The target is a DUF4116 domain-containing protein from Bacillota.

Target sequence: MNWDSKEEVLEAVTDYPSLLEYASERLKDDKDVVLVTIRKNGWALRLASKRLKDDKEVVLEAVKNNGDVLQFASERLKDDKEVVLAAIKENGMTLAFVSERLRDDKDIVLEALKNNRYVFCFASERLRKLLAKVN

Starting binder sequence: SRKYEEVIDFLRNYQGPGADALKKLADRLEKAKTPEEKIEAAMYIKLGIRPVLGTTTDEQLSPEYRAKFKELITLLQEAADETANQ

Here is the predicted structure of the unmutated complex.
Amino acid sequence: MNWDSKEEVLEAVTDYPSLLEYASERLKDDKDVVLVTIRKNGWALRLASKRLKDDKEVVLEAVKNNGDVLQFASERLKDDKEVVLAAIKENGMTLAFVSERLRDDKDIVLEALKNNRYVFCFASERLRKLLAKVN
Amino acid sequence: SRKYEEVIDFLRNYQGPGADALKKLADRLEKAKTPEEKIEAAMYIKLGIRPVLGTTTDEQLSPEYRAKFKELITLLQEAADETANQ
Repeated sequence: MNWDSKEEVLEAVTDYPSLLEYASERLKDDKDVVLVTIRKNGWALRLASKRLKDDKEVVLEAVKNNGDVLQFASERLKDDKEVVLAAIKENGMTLAFVSERLRDDKDIVLEALKNNRYVFCFASERLRKLLAKVN
Repeated sequence: SRKYEEVIDFLRNYQGPGADALKKLADRLEKAKTPEEKIEAAMYIKLGIRPVLGTTTDEQLSPEYRAKFKELITLLQEAADETANQ
């Protein structure tokens, strides 16, 4: 196996996404290779280059597959409402990885609470106090 | 509760992938005093277990340990439910 060959790596990761770990750094920075892998297993975002962890298309695809991988996204994308909503709709517990600004966003927090009421603990202190008064 | 203690005990003796991070999360749960702190710590452990399950092969983490981790996730949810009902 040549781990710097795009064709060989694409073939391998189509069947076995975890093999992306052995790919060259060049191919971990290859958007086509990473997207193919992520479509099979969103956890592959962890193995992607820093550049691709800041790529909105790549991260959206990953979090729709598995919301938990928001933790591997760039700080910029953890503050992106579209990305964050996609992750939270998949798994409300991902509110734990969201920017402080969006933990204070009522719409974001209410969406997360639809999945798991205990994610309330990840909301901003302001929202925890405000929402507790309504109850 | 006994469920929190079971989780803490398992994670402290666990030596496989992610062990250092999971032991720190177990320490946080053990030190939690208020119901809110316990629930938060439990949720962080659930979040810490998921990447261990999602990023390892069966050679790295046996099917028996995978099943145990899934059990721990359930125990943490049940313990949080018990805590919240007090």

All structures and binding effects described here come from computation rather than measurement.

What happens when the binder's Glu40, in helix 3, is mutated to Phe?

Result: Predicted affinity is much lower. Glu40 rests against the target's Cys121, and with Phe there the model cannot place the binder reliably. The ring may be too bulky, or the lost charge may matter. The starting design remains the parent sequence.

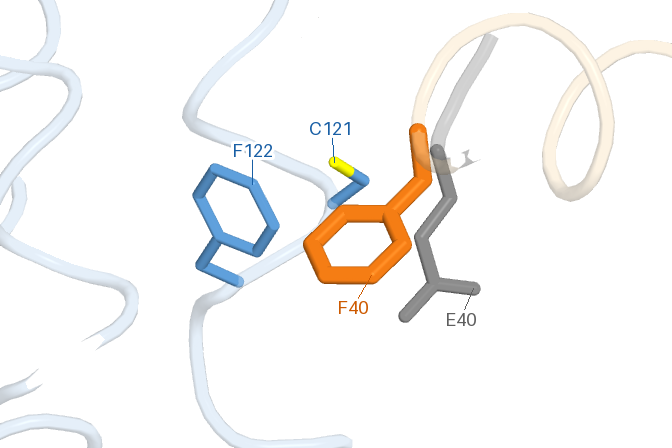
Glu40 to Phe, overlaid on the parent's pose near target Cys121 and Phe122, with the old side chain gray, the new one orange and target residues blue. Only one of the repeated predictions is pictured each time, with dashes for its possible hydrogen bonds; the text follows the consensus of the predictions, so the two can differ.

How does the binder respond to Pro51 to Arg, also in helix 3?

Result: Predicted affinity is higher, and this design becomes the parent sequence. Proline touches only the target's Trp43, whereas arginine also reaches Phe72 and hydrogen-bonds to Gln71. These gains, perhaps with a helix freed of proline, seem to outweigh some packing lost by the binder's Met43 and Arg50.

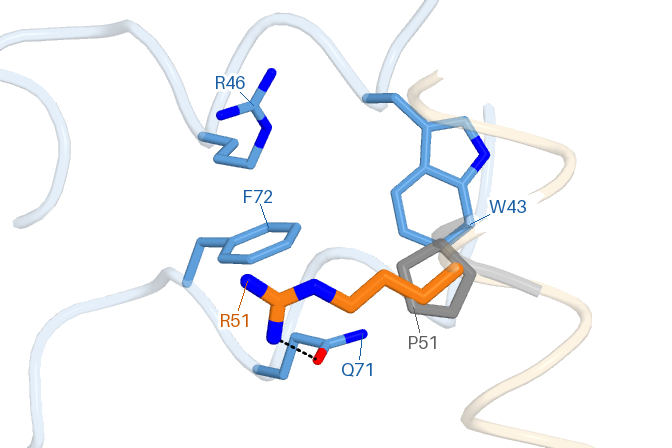
Pro51 to Arg, with target Trp43, Arg46, Gln71 and Phe72.

What about Thr55 to Val in helix 3, together with Ala80 to Ile in helix 4?

Result: The pair raises predicted affinity, and both mutations join the parent sequence. Val55 keeps threonine's contacts with target Trp43 and Arg46, and Ile80, like alanine, lies against target Tyr118. The binder's Met43 gains packing on target Met93 and Val119, while its Gln77 and Asp81 loosen their hold on Tyr118. More hydrophobic side chains plausibly suit these aromatic neighbors, though neither mutation can be credited alone.

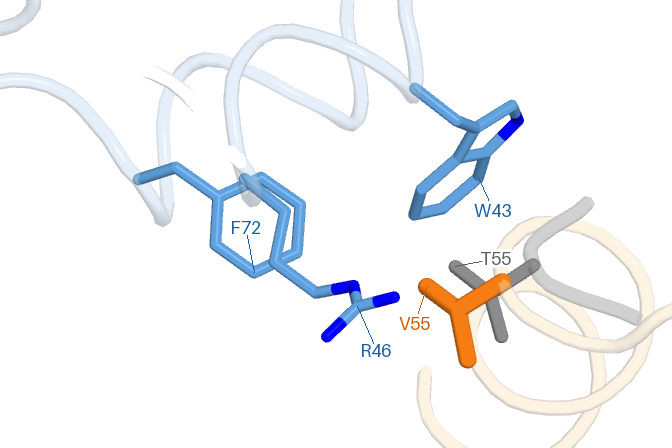
Thr55 to Val, with target Trp43, Arg46 and Phe72.

Suppose the binder takes both Leu47 to Glu and Arg51 to Glu?

Result: Predicted affinity falls sharply, and no dependable binding pose emerges. Leu47 sits among the target's Met93, Phe97 and Phe122, where burying a charge is probably costly. Arginine's contacts are given up at the same time, so either mutation could be responsible.

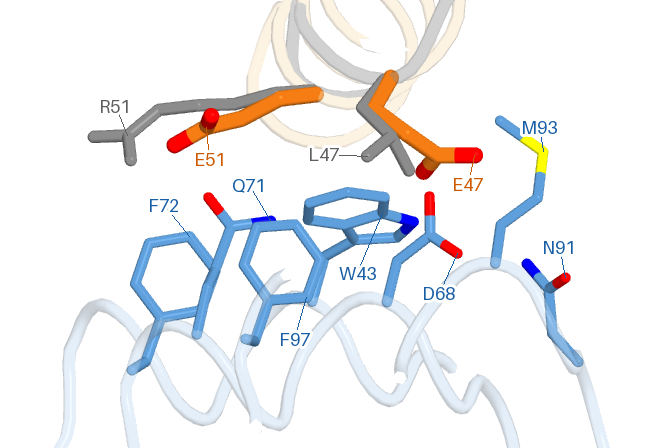
Leu47 to Glu and Arg51 to Glu, overlaid on the parent's pose, with target Trp43, Gln71, Phe72, Met93 and Phe97.

Where do Met43 to Ala in helix 3 and Thr74 to Asp in helix 4 leave the binder?

Result: This design has far lower predicted affinity and an uncertain placement. The binder's Met43 spans target Met93, Tyr118, Val119, Cys121 and Phe122, a surface alanine is too small to cover. Thr74 has no consistent target contact, so losing methionine is the likelier cause, though that is not tested separately.

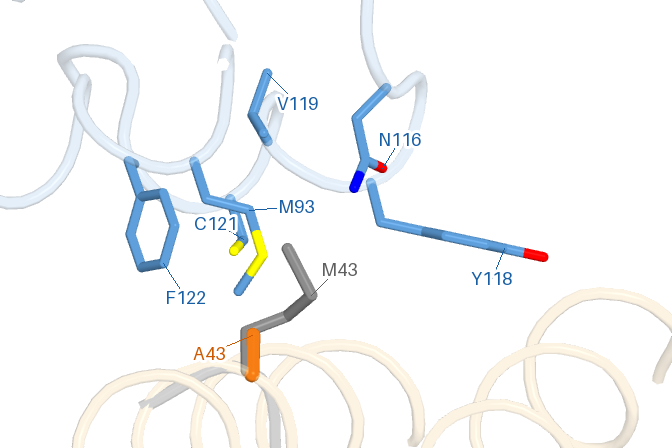
Met43 to Ala, overlaid on the parent's pose, with target Met93, Tyr118, Val119, Cys121 and Phe122.

What do Arg51 to Gln and Val55 to Ala do to the binder?

Result: They lower predicted affinity considerably. Gln51 still touches the target's Trp43 but loses Phe72 and the hydrogen bond to Gln71. Ala55 keeps valine's partners, target Trp43 and Arg46, with less surface to offer. Both shortenings may contribute.

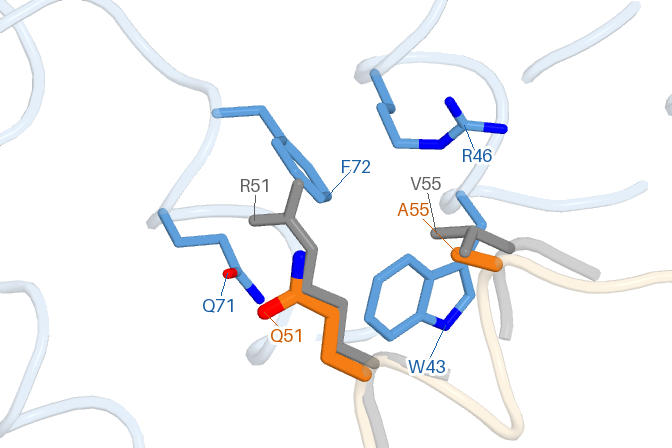
Arg51 to Gln and Val55 to Ala, with target Trp43, Arg46, Gln71 and Phe72.

What follows from Glu36 to Lys in the binder's helix 3?

Result: Predicted affinity is much lower. In the parent sequence, Glu36 forms a salt bridge with the target's Arg128. Lysine would turn that attraction into repulsion, which may explain why the binder no longer finds a reliable position.

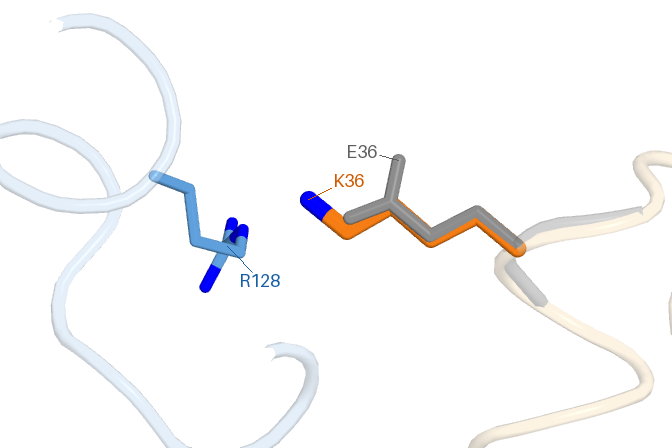
Glu36 to Lys, overlaid on the parent's pose, with target Arg128.

And if the binder's Glu36 goes to Gln, along with Gly54 to Val in the same helix?

Result: Predicted affinity drops steeply, and the modelled complex is unreliable. Neutral glutamine cannot form the salt bridge to target Arg128. Gly54 only grazes target Trp43, and a branched valine could crowd that ring or strain the helix. The two effects cannot be separated.

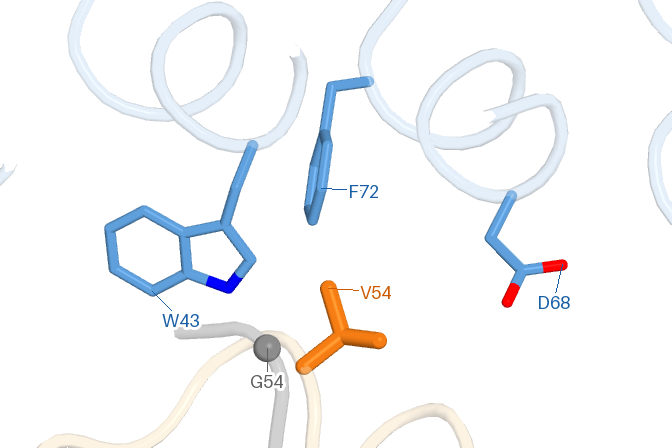
Gly54 to Val, with target Trp43, Asp68 and Phe72.

How does the binder fare with Tyr44 to Val in helix 3 and Gln77 to Trp in helix 4?

Result: Its predicted affinity is far lower. Val44 keeps tyrosine's contact with target Phe122 but loses Ala96. Trp77 packs against target Met93, Asn116 and Tyr118, where glutamine only brushed Tyr118. Meanwhile the binder's Ile39, Met43 and Leu47 lose contact with target Tyr118, Cys121 and Phe122, respectively. The new packing seems to come at the expense of helix 3's fit.

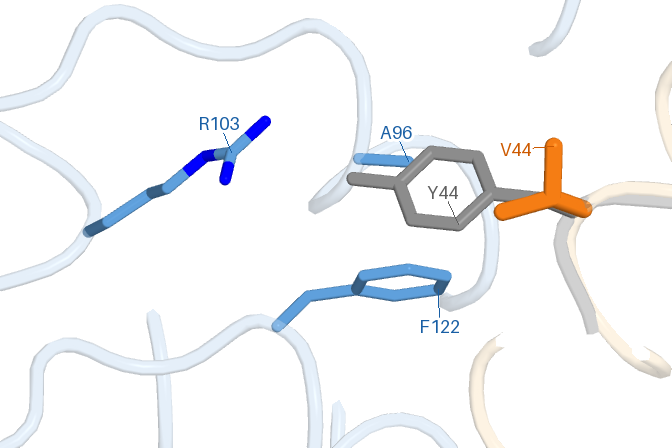
Tyr44 to Val, with target Ala96, Arg103 and Phe122.

What is the effect of Leu47 to Tyr with Gly54 to Tyr in the binder?

Result: A large loss of predicted affinity follows, with no trustworthy pose. One ring must fit where leucine meets target Met93, Phe97 and Phe122, and the other replaces a glycine beside target Trp43. Crowding at either site is plausible.

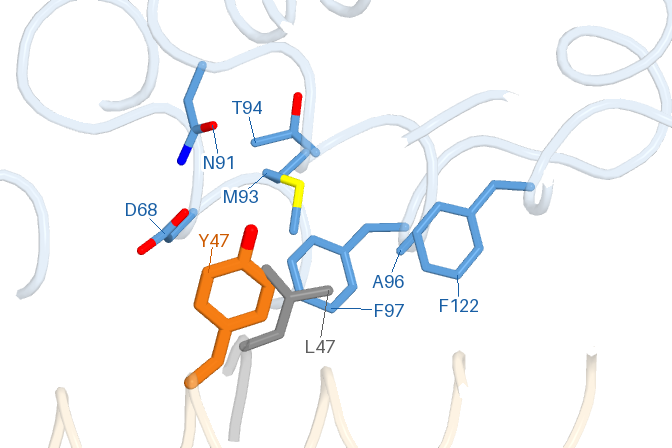
Leu47 to Tyr, with target Met93, Ala96, Phe97 and Phe122.

What if the binder carries Leu47 to Met and Gln77 to Leu?

Result: Predicted affinity is much lower, and the binder's position is unresolved. Methionine is hydrophobic but lacks leucine's branch, so it may fit target Met93, Phe97 and Phe122 less well. Leu77 replaces a polar residue at the edge of target Tyr118. The contacts do not reveal which matters more.

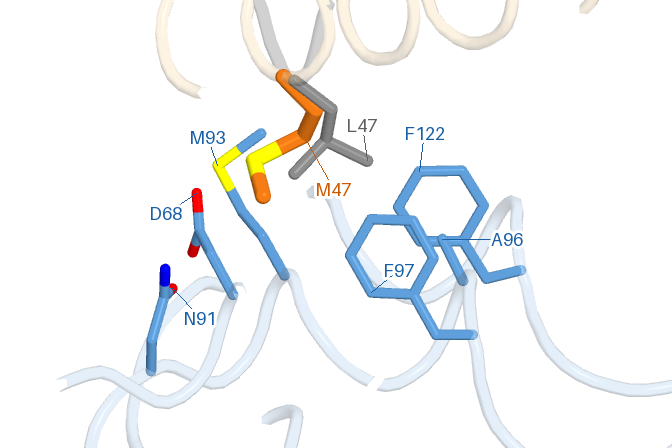
Leu47 to Met, overlaid on the parent's pose, with target Met93, Phe97 and Phe122.

How does the binder's Met43 to Trp work out?

Result: It sharply reduces predicted affinity and leaves the pose uncertain. Flexible methionine can adapt to the target surface formed by Met93, Tyr118, Val119, Cys121 and Phe122, while a rigid indole probably cannot. Together with the alanine design, this suggests a preference for intermediate size.

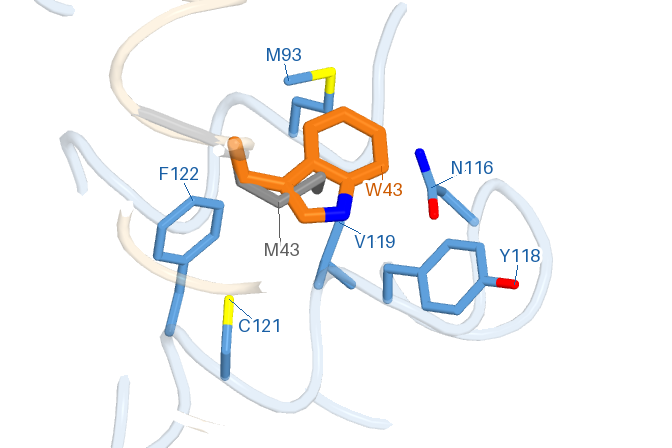
Met43 to Trp, overlaid on the parent's pose, with target Met93, Tyr118, Val119, Cys121 and Phe122.

What does the binder's Arg51 to Glu do on its own?

Result: Predicted affinity is far lower. Glutamate still packs against target Trp43 and Phe72, but the hydrogen bond to Gln71 disappears, and the binder's Met43 loses target Cys121. Packing alone appears insufficient. A positive charge probably suits these aromatic rings, and the nearby target Asp68, better than a negative one.

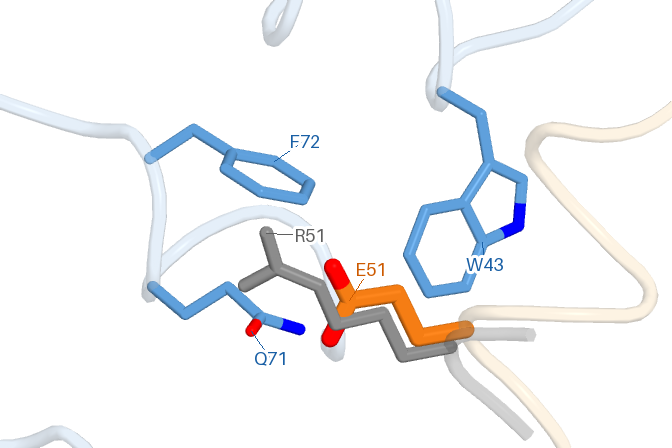
Arg51 to Glu, with target Trp43, Gln71 and Phe72.

What comes of Asp58 to Pro and Glu59 to Asp, in a binder loop?

Result: Predicted affinity is higher, and the parent sequence takes on both mutations. Neither position contacts the target consistently, before or after, so contacts do not explain the gain. Proline might stiffen the loop following helix 3, but that is conjecture.

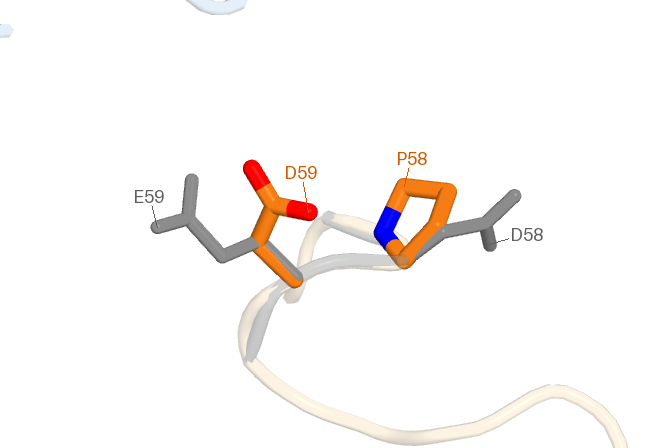
Asp58 to Pro and Glu59 to Asp, with no target residue near enough to be drawn.

What happens with Arg50 to His and Arg51 to Tyr in the binder's helix 3?

Result: The design has much lower predicted affinity. Arg50's salt bridge to target Asp68 gives way to a histidine that only skims Asp68 and Trp43. Tyr51 keeps target Trp43 but loses Phe72 and Gln71. These rings seem unable to replace the reach and charge of the arginines.

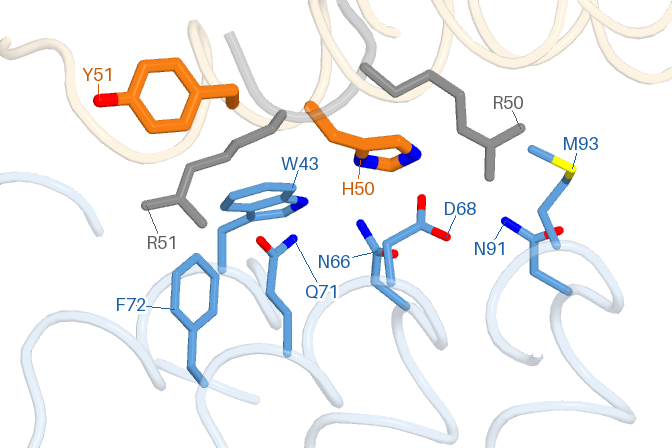
Arg50 to His and Arg51 to Tyr, with target Trp43, Asp68, Gln71 and Phe72.

How about the binder's Leu47 to Phe, by itself?

Result: Predicted affinity falls a long way, and the binder has no convincing placement. Phenylalanine is hydrophobic like leucine, so the site formed by target Met93, Phe97 and Phe122 seems to select for shape too. That fits the glutamate, tyrosine and methionine designs, although each carries a second mutation.

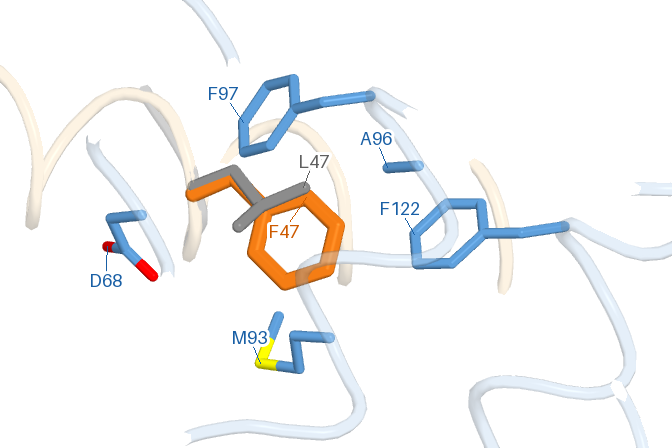
Leu47 to Phe, overlaid on the parent's pose, with target Met93, Ala96, Phe97 and Phe122.

What do Tyr44 to Phe and Arg51 to Ser bring to the binder?

Result: Predicted affinity is considerably lower. Phe44 keeps target Phe122 and adds Ala96, which tyrosine does not reach in the current parent. Ser51 retains target Trp43 and a hydrogen bond to Gln71 but loses Phe72. Serine is the likelier cause, suggesting that the hydrogen bond is insufficient without arginine's length and charge.

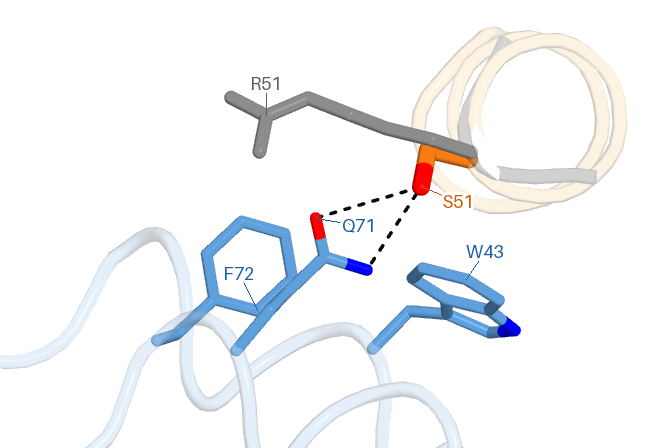
Arg51 to Ser, with target Trp43, Gln71 and Phe72.

What if the binder combines Arg50 to Gln with Asp81 to Pro in helix 4?

Result: This greatly lowers predicted affinity, and no reliable complex forms in the model. Glutamine cannot keep the salt bridge to target Asp68. Proline cannot reproduce Asp81's hydrogen bond to target Tyr118 and may kink the helix. Either could account for the loss.

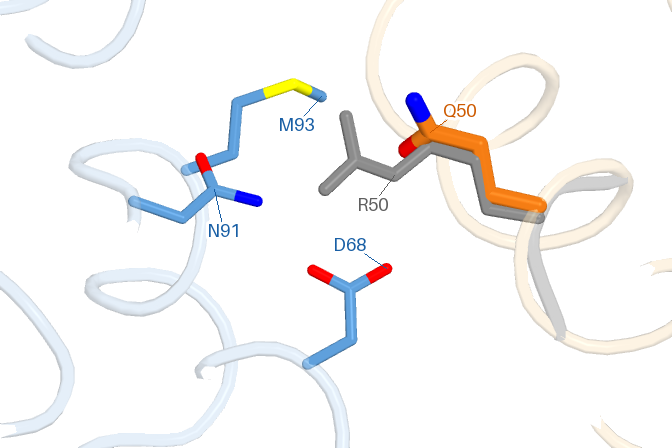
Arg50 to Gln, overlaid on the parent's pose, with target Asp68, Asn91 and Met93.

The best design overall carries Pro51 to Arg, Thr55 to Val, Asp58 to Pro, Glu59 to Asp and Ala80 to Ile. Its predicted affinity is far higher than the starting binder's, and its interface is modelled with confidence.

Final binder sequence: SRKYEEVIDFLRNYQGPGADALKKLADRLEKAKTPEEKIEAAMYIKLGIRRVLGVTTPDQLSPEYRAKFKELITLLQEAIDETANQ

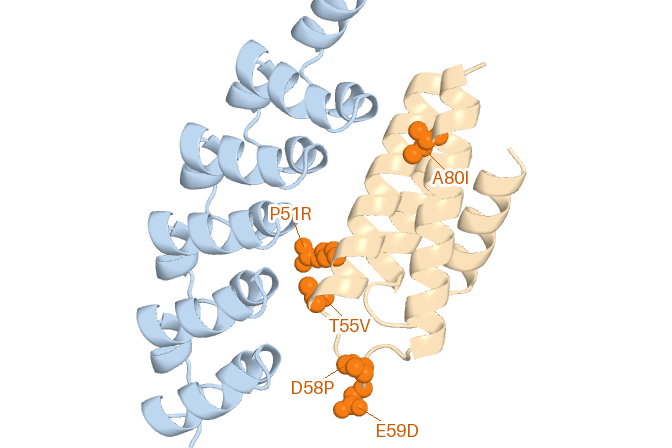
The final complex, with the target pale blue, the binder pale orange and the side chains that differ from the start as orange spheres.

So what does this target want from a binder? The predictions favor a closely fitted hydrophobic center on helix 3: flexible Met43 against target Met93, Tyr118, Val119, Cys121 and Phe122, and branched Leu47 against target Met93, Phe97 and Phe122. Around them, the binder's Ile39, Glu40, Tyr44 and Lys46 meet target Tyr118, Cys121, Phe122 and Met93, respectively.

Further along, the predictions favor long, positive side chains, with Arg50 pairing with target Asp68 and Arg51 engaging target Trp43, Phe72 and Gln71. A compact hydrophobic Val55 lies against target Trp43 and Arg46. On helix 4, Ile80, Asp81 and Ala84 gather around target Tyr118, with Asp81 supplying a hydrogen bond. An acidic residue at binder position 36 also appears preferred, although its salt bridge to target Arg128 is not a steady feature of the final model.

The predictions argue against bulky rings at binder positions 40, 43 and 47, and against reversing the charge at 36 or 51. More tentatively, since these mutations come in pairs, they disfavor shrinking Met43, burying a charge at 47, replacing Arg50 or enlarging Gly54.